The target was a KH domain-containing protein: MRNFDNDTLRVITAFENITGTEVRDCICSETIYFLVSPGKIAMTIGKNGNNIKTAEKMLGKPIKVFEWAEDERELIRNLIIRAQKIELKDDKAIVTINQEDRGAIIGREGYNIKIIRELLVRNSNVKELKIVP

The starting antibody Fv, numbered sequentially along each chain, was: VH: EVQLVQSGAEVKKPGSSVKVSCKASGGSIIISSISWVRQAPGQGLEWMGGIIPILGLINYAQKFQGRVTITADESTSTAYMELSSLRSEDTAVYYCARRGVRLRSPSDSWGQGTLVTVSS VL: NFMLTQPHSVSESPGKTVTISCTRSSGEINSGFVYWYQQRPGSAPTTVIYRGDKRPSGVPDRFSGSIDSSSNSASLTISGLKTEDEADYYCQSNDGGLGPWVFGGGTKLTVL

All structures and changes in binding were predicted by computation, and none was checked by measurement.

The first mutant carried heavy Ile30→Leu and light Gly96→Asn, replacing residues that grazed target Asn6 and Asn17, respectively. With these substitutions, interaction with the target was predicted to be favoured, and the mutant became the parent sequence. Heavy Leu30 still only brushed target Asn6, while light Asn96 reached toward target Ile18 as well as Asn17. That added reach may have helped, though neither substitution was tested alone.

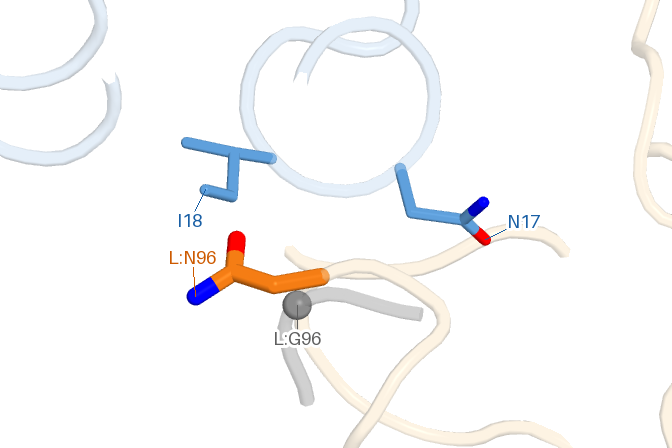
Light Gly96→Asn beside target Asn17 and Ile18, with the old residue gray, the new one orange and the target blue. The close-ups each come from a single predicted structure, whose polar contacts are dashed; the description keeps to bonds found in a majority of the models.

Heavy Leu30→His was paired with heavy Ile54→Asp. The leucine had brushed target Asn6, and the isoleucine, in CDR-H2, had rested against helical target residues Leu9, Arg10 and Thr13. The pair sharply lowered predicted affinity and was dropped. No reliable pose emerged, plausibly because burying a carboxylate in place of a hydrocarbon is costly, even near an arginine.

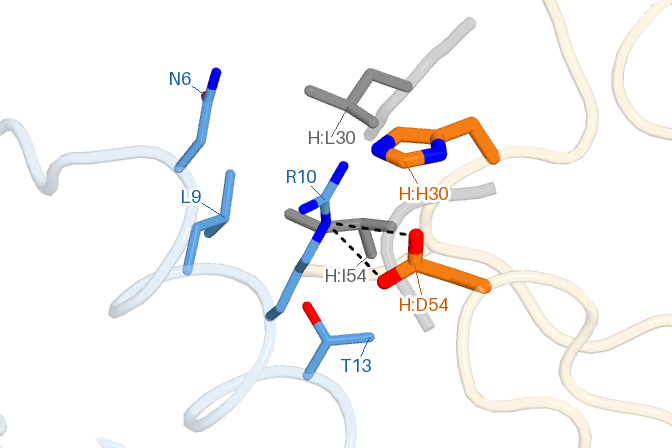
Heavy Ile54→Asp and Leu30→His near target Asn6, Leu9, Arg10 and Thr13.

Heavy Ile54→Arg altered the same helix contact, alongside heavy Leu103→Phe in CDR-H3. The leucine had lain across target Glu16, Gly20, Thr21 and Glu22, its backbone hydrogen-bonded to Glu16. When modelled, these substitutions hurt binding badly. The antibody could not be placed with confidence; either larger side chain may have overfilled its site.

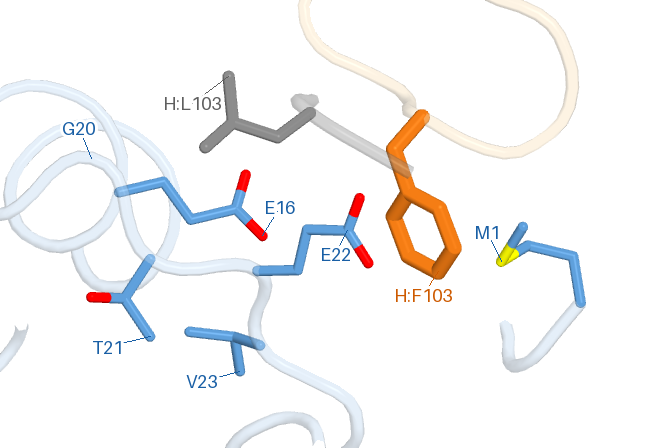
Heavy Leu103→Phe, overlaid on the parent pose, near target Glu16 and Gly20 through Val23.

Heavy Leu103→Ile revisited that site, together with heavy Arg104→Gly, which removed a side chain touching target Met1, Glu22 and Arg24. Against the parent sequence, predicted binding was about equivalent, so the parent stayed. Heavy Ile103 kept the backbone hydrogen bond and most of the packing, missing target Thr21, while heavy Gly104 made no lasting contact. Light Arg51 gained a salt bridge to target Glu22 and heavy Val101 reached target Leu9, perhaps offsetting packing lost by heavy Ile54 and light Leu98.

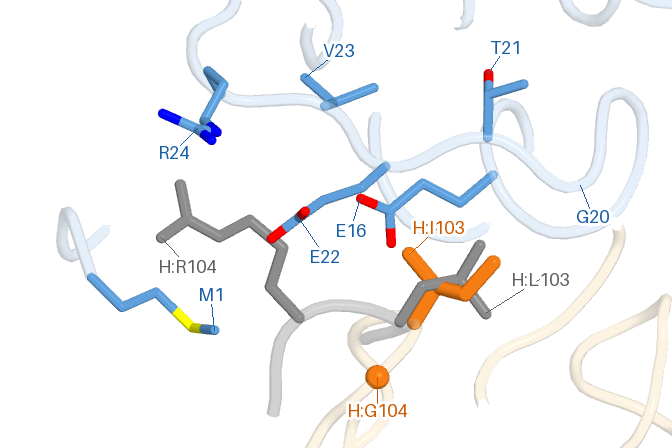
Heavy Leu103→Ile and Arg104→Gly near target Met1, Glu16 and Gly20 through Arg24.

Heavy Leu30→Thr and heavy Arg104→His changed the residue grazing target Asn6 and the one against target Met1, Glu22 and Arg24. They were predicted to be detrimental to binding. Heavy Thr30 made no steady contact, heavy His104 retained only target Met1, and heavy Ile54 slipped off target Thr13. Since glycine had been tolerated at heavy 104, the likelier cause was a general loss of packing with nothing gained in return.

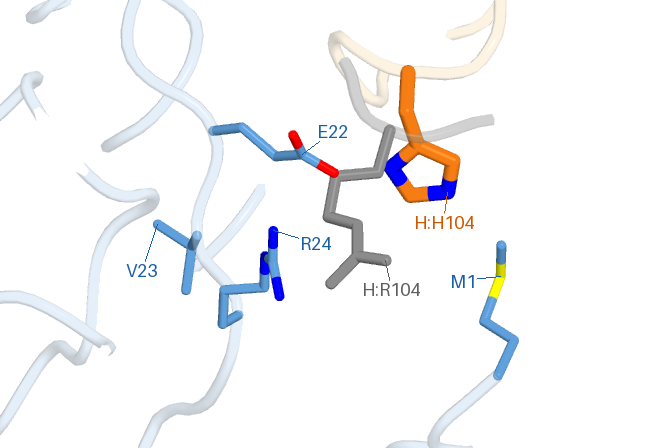
Heavy Arg104→His near target Met1, Glu22, Val23 and Arg24.

Heavy Ile54→Asn and heavy Leu55→Tyr replaced neighbours that together covered target Leu9, Arg10, Thr13 and Ala14. In this mutant, the computed interaction was strongly disfavoured. No dependable complex resulted, suggesting that a polar amide and a bulky ring were together a poor substitute for aliphatic packing on the helix.

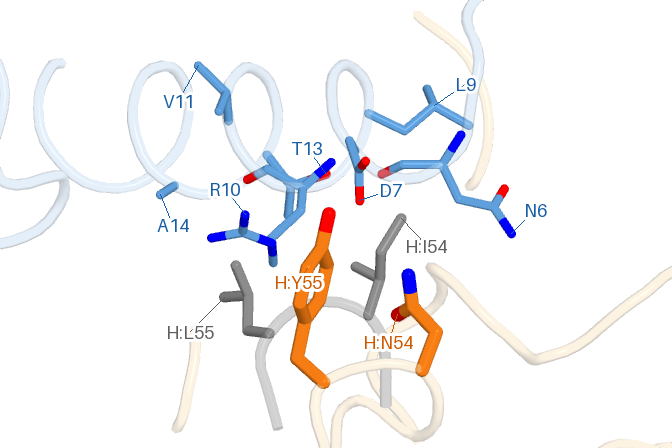
Heavy Ile54→Asn and Leu55→Tyr, overlaid on the parent pose, near target Leu9, Arg10, Thr13 and Ala14.

Heavy Arg102→Gln came with heavy Arg104→Leu. The first arginine had touched target Ile12, formed a salt bridge with Glu16 and hydrogen-bonded to the Val23 backbone; the second had lain against target Met1, Glu22 and Arg24. The pair left predicted affinity about unchanged and was not kept. The pose shifted: heavy Gln102 met target Glu22 and made a backbone hydrogen bond to Glu16, while heavy Leu104 settled on target Leu9 and Ile12. These contacts, and new ones around target Asn17, may have balanced losses at heavy Ile54, Leu55 and Leu103.

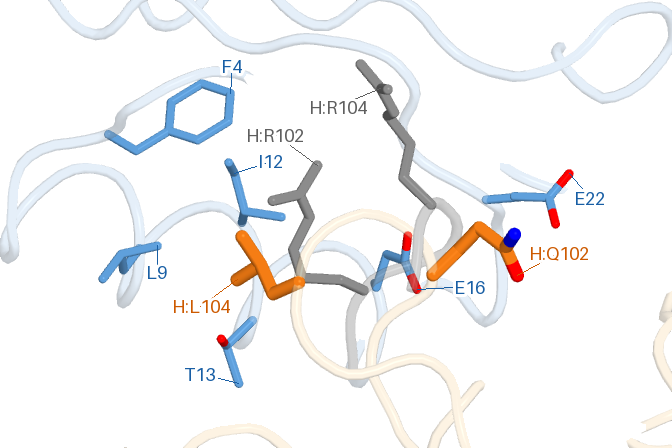
Heavy Arg102→Gln and Arg104→Leu near target Leu9, Ile12, Glu16 and Glu22, with the parent overlaid on the mutant pose.

Heavy Leu55→Asp and heavy Val101→His replaced residues that both touched target Thr13, the leucine also covering Arg10 and Ala14. In the calculation, they hurt binding severely. No trustworthy pose was found; a charge or a larger polar ring probably suited this closely packed patch poorly.

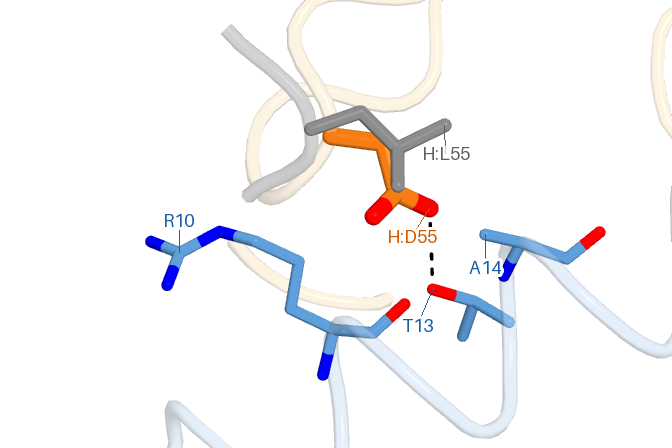
Heavy Leu55→Asp beside target Arg10, Thr13 and Ala14.

Heavy Gly56→Asp, at a position without steady contact, accompanied heavy Arg102→Leu, which replaced the arginine engaging target Ile12, Glu16 and Val23. Compared with the parent sequence, predicted binding was stronger, and both substitutions were carried forward. Heavy Asp56 made no lasting contact, and heavy Leu102 only skimmed target Leu9, Ile12, Thr13 and Glu16. However, heavy Val101 gained a backbone hydrogen bond to target Asn17, light Leu98 reached target Met58, and heavy Arg104 no longer sat near the like charge of target Arg24. Those adjustments may have outweighed the lost salt bridge.

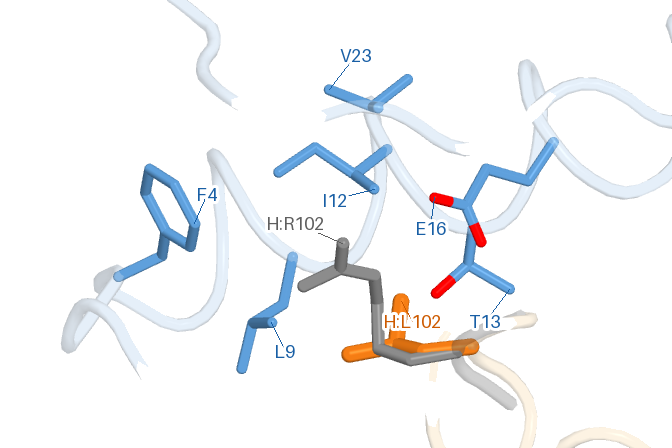
Heavy Arg102→Leu near target Leu9, Ile12, Thr13, Glu16 and Val23.

Heavy Val101→Asp and heavy Leu103→Arg changed the valine against target Thr13 and Asn17 and the leucine spanning target Glu16 and Gly20 through Glu22. The mutant was expected to be highly detrimental to binding. It gave no credible pose, perhaps because charges at these packed sites would have had to shed their water.

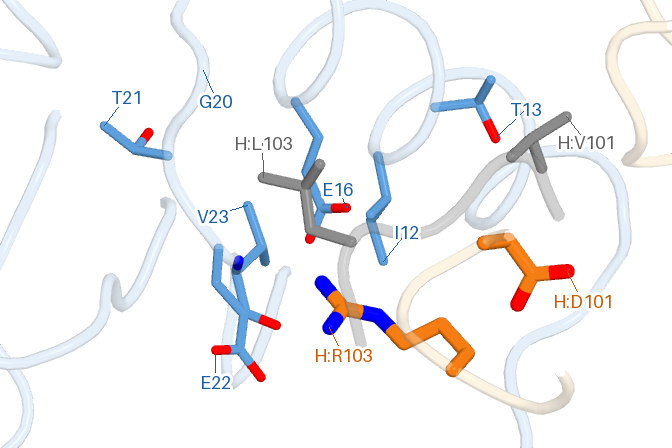
Heavy Val101→Asp and Leu103→Arg, overlaid on the parent pose, near target Thr13, Glu16 and Gly20 through Val23.

Heavy Val101→Gln replaced the same valine, while light Asn96→Gln lengthened a side chain that now rested on target Ile18. Under these substitutions, the modelled interaction was heavily disfavoured. The pose was uncertain, but the result echoed the histidine and aspartate mutants, suggesting that heavy 101 preferred a small nonpolar residue.

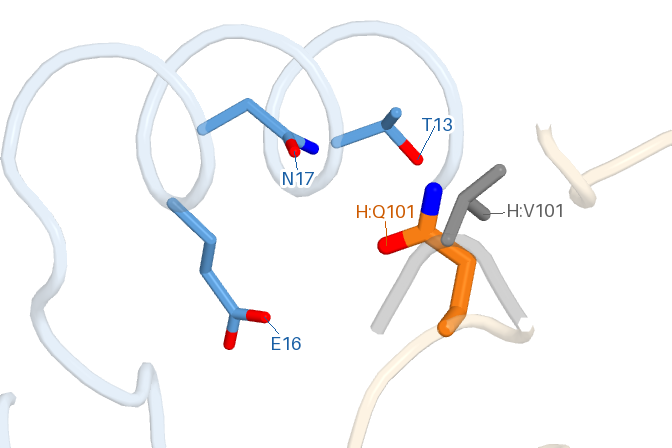
Heavy Val101→Gln, overlaid on the parent pose, near target Thr13, Glu16 and Asn17.

Heavy Leu30→Arg and heavy Leu102→Arg replaced leucines in slight contact with target Asn6 and with the helix around target Ile12, respectively. They kept predicted affinity about level, and the parent sequence stood. Heavy Arg30 merely grazed target Asn6, while heavy Arg102 recovered its bonds to target Glu16 and Val23. Heavy Arg104 paired with target Glu22 but again approached target Arg24, and the recently gained contacts of heavy Val101 and light Leu98 disappeared. The gains and losses apparently cancelled.

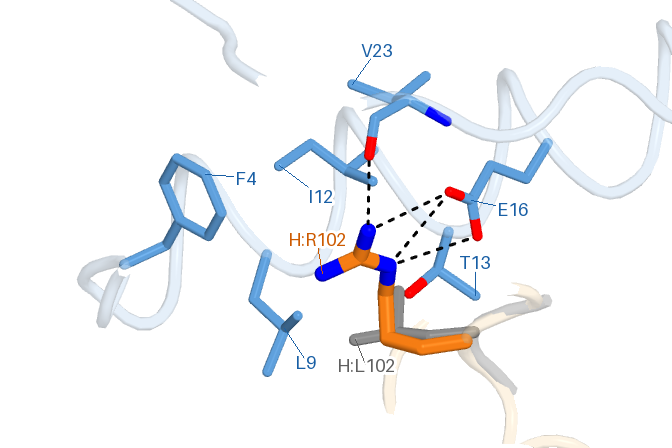
Heavy Leu102→Arg near target Leu9, Ile12, Glu16 and Val23.

Heavy Leu30→Phe, beside target Asn6, was combined with light Gly97→Val in CDR-L3, where the glycine had shared a backbone-to-backbone hydrogen bond with target Asn17. On evaluation, the pair greatly hurt predicted binding. There was no reliable structure to explain why, though a branched valine may have strained a loop conformation that suited glycine.

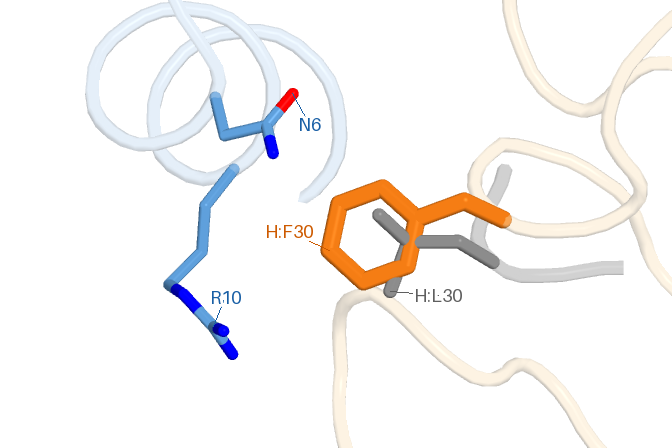
Heavy Leu30→Phe near target Asn6 and Arg10.

Heavy Ile31→Leu and heavy Ser105→Asp replaced a CDR-H1 residue just reaching target Leu9 and a CDR-H3 residue with no steady contact. Against the parent sequence, predicted binding was much stronger, and this mutant became the parent. Heavy Leu31 now packed against target Leu9, possibly because its branch lies farther from the backbone. Heavy Asp105 made no lasting contact, so any share it had in the gain went unexplained.

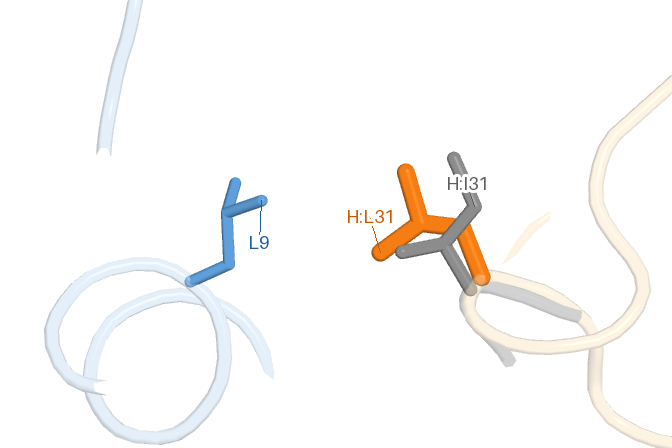
Heavy Ile31→Leu beside target Leu9.

Light Gly97→Leu and light Leu98→Lys altered the glycine bonded to target Asn17 and the leucine covering target Asn17, Ile18 and Met58. They were computed to be detrimental to binding and were set aside. Light Leu97 touched target Asn17 and still made a backbone hydrogen bond to it, but light Lys98 found no steady partner. Heavy Leu55 and Val101 also lost contacts, although heavy Ile54 and Leu102 gained some. Lysine was probably a poor match for nonpolar target Ile18 and Met58.

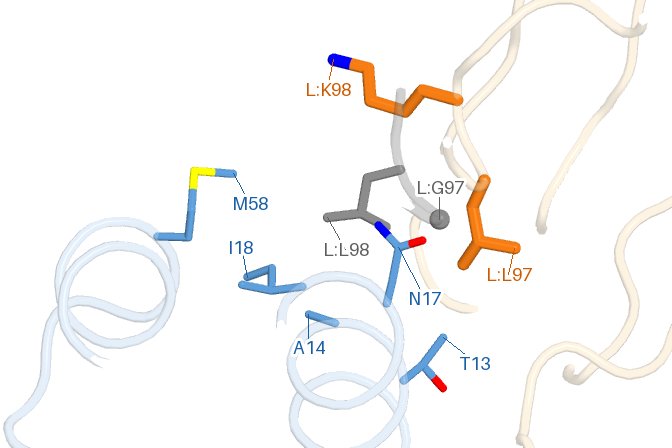
Light Gly97→Leu and Leu98→Lys near target Asn17, Ile18 and Met58.

The best design carried heavy Leu30, Leu31, Asp56, Leu102 and Asp105 with light Asn96. It had a confidently modelled interface and ranked far above the start in predicted binding.

Its sequence was: VH: EVQLVQSGAEVKKPGSSVKVSCKASGGSILLSSISWVRQAPGQGLEWMGGIIPILDLINYAQKFQGRVTITADESTSTAYMELSSLRSEDTAVYYCARRGVLLRDPSDSWGQGTLVTVSS VL: NFMLTQPHSVSESPGKTVTISCTRSSGEINSGFVYWYQQRPGSAPTTVIYRGDKRPSGVPDRFSGSIDSSSNSASLTISGLKTEDEADYYCQSNDNGLGPWVFGGGTKLTVL

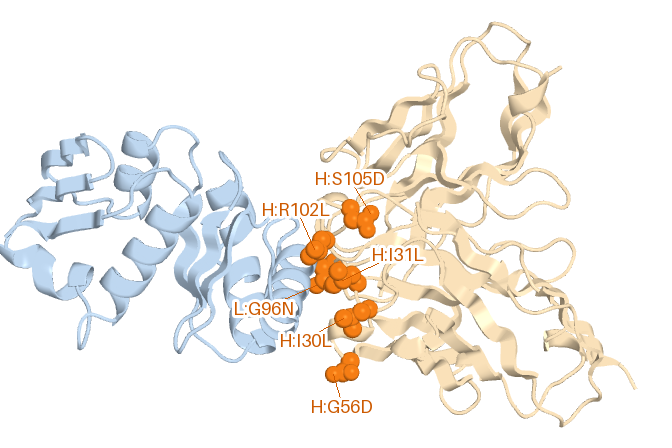
The final complex, with the target pale blue, the antibody pale orange and side chains differing from the start as orange spheres.

The predictions favoured aliphatic side chains along the target helix: heavy Leu31 and Ile54 on target Leu9, heavy Leu55 and Val101 around target Thr13, and heavy Leu103 between target Glu16 and the following loop. They also favoured light Asn96 on target Ile18, light Leu98 on target Ile18 and Met58, and backbone hydrogen bonds to target Asn17 from light Gly97 and heavy Val101. Heavy 102 and 104 were more permissive, and their salt bridges appeared dispensable. Because substitutions always came in pairs, each preference remained an inference, but the predictions argued against charged, polar or aromatic replacements at heavy 54, 55 and 101, larger residues at heavy 103 or light 97, and lysine at light 98.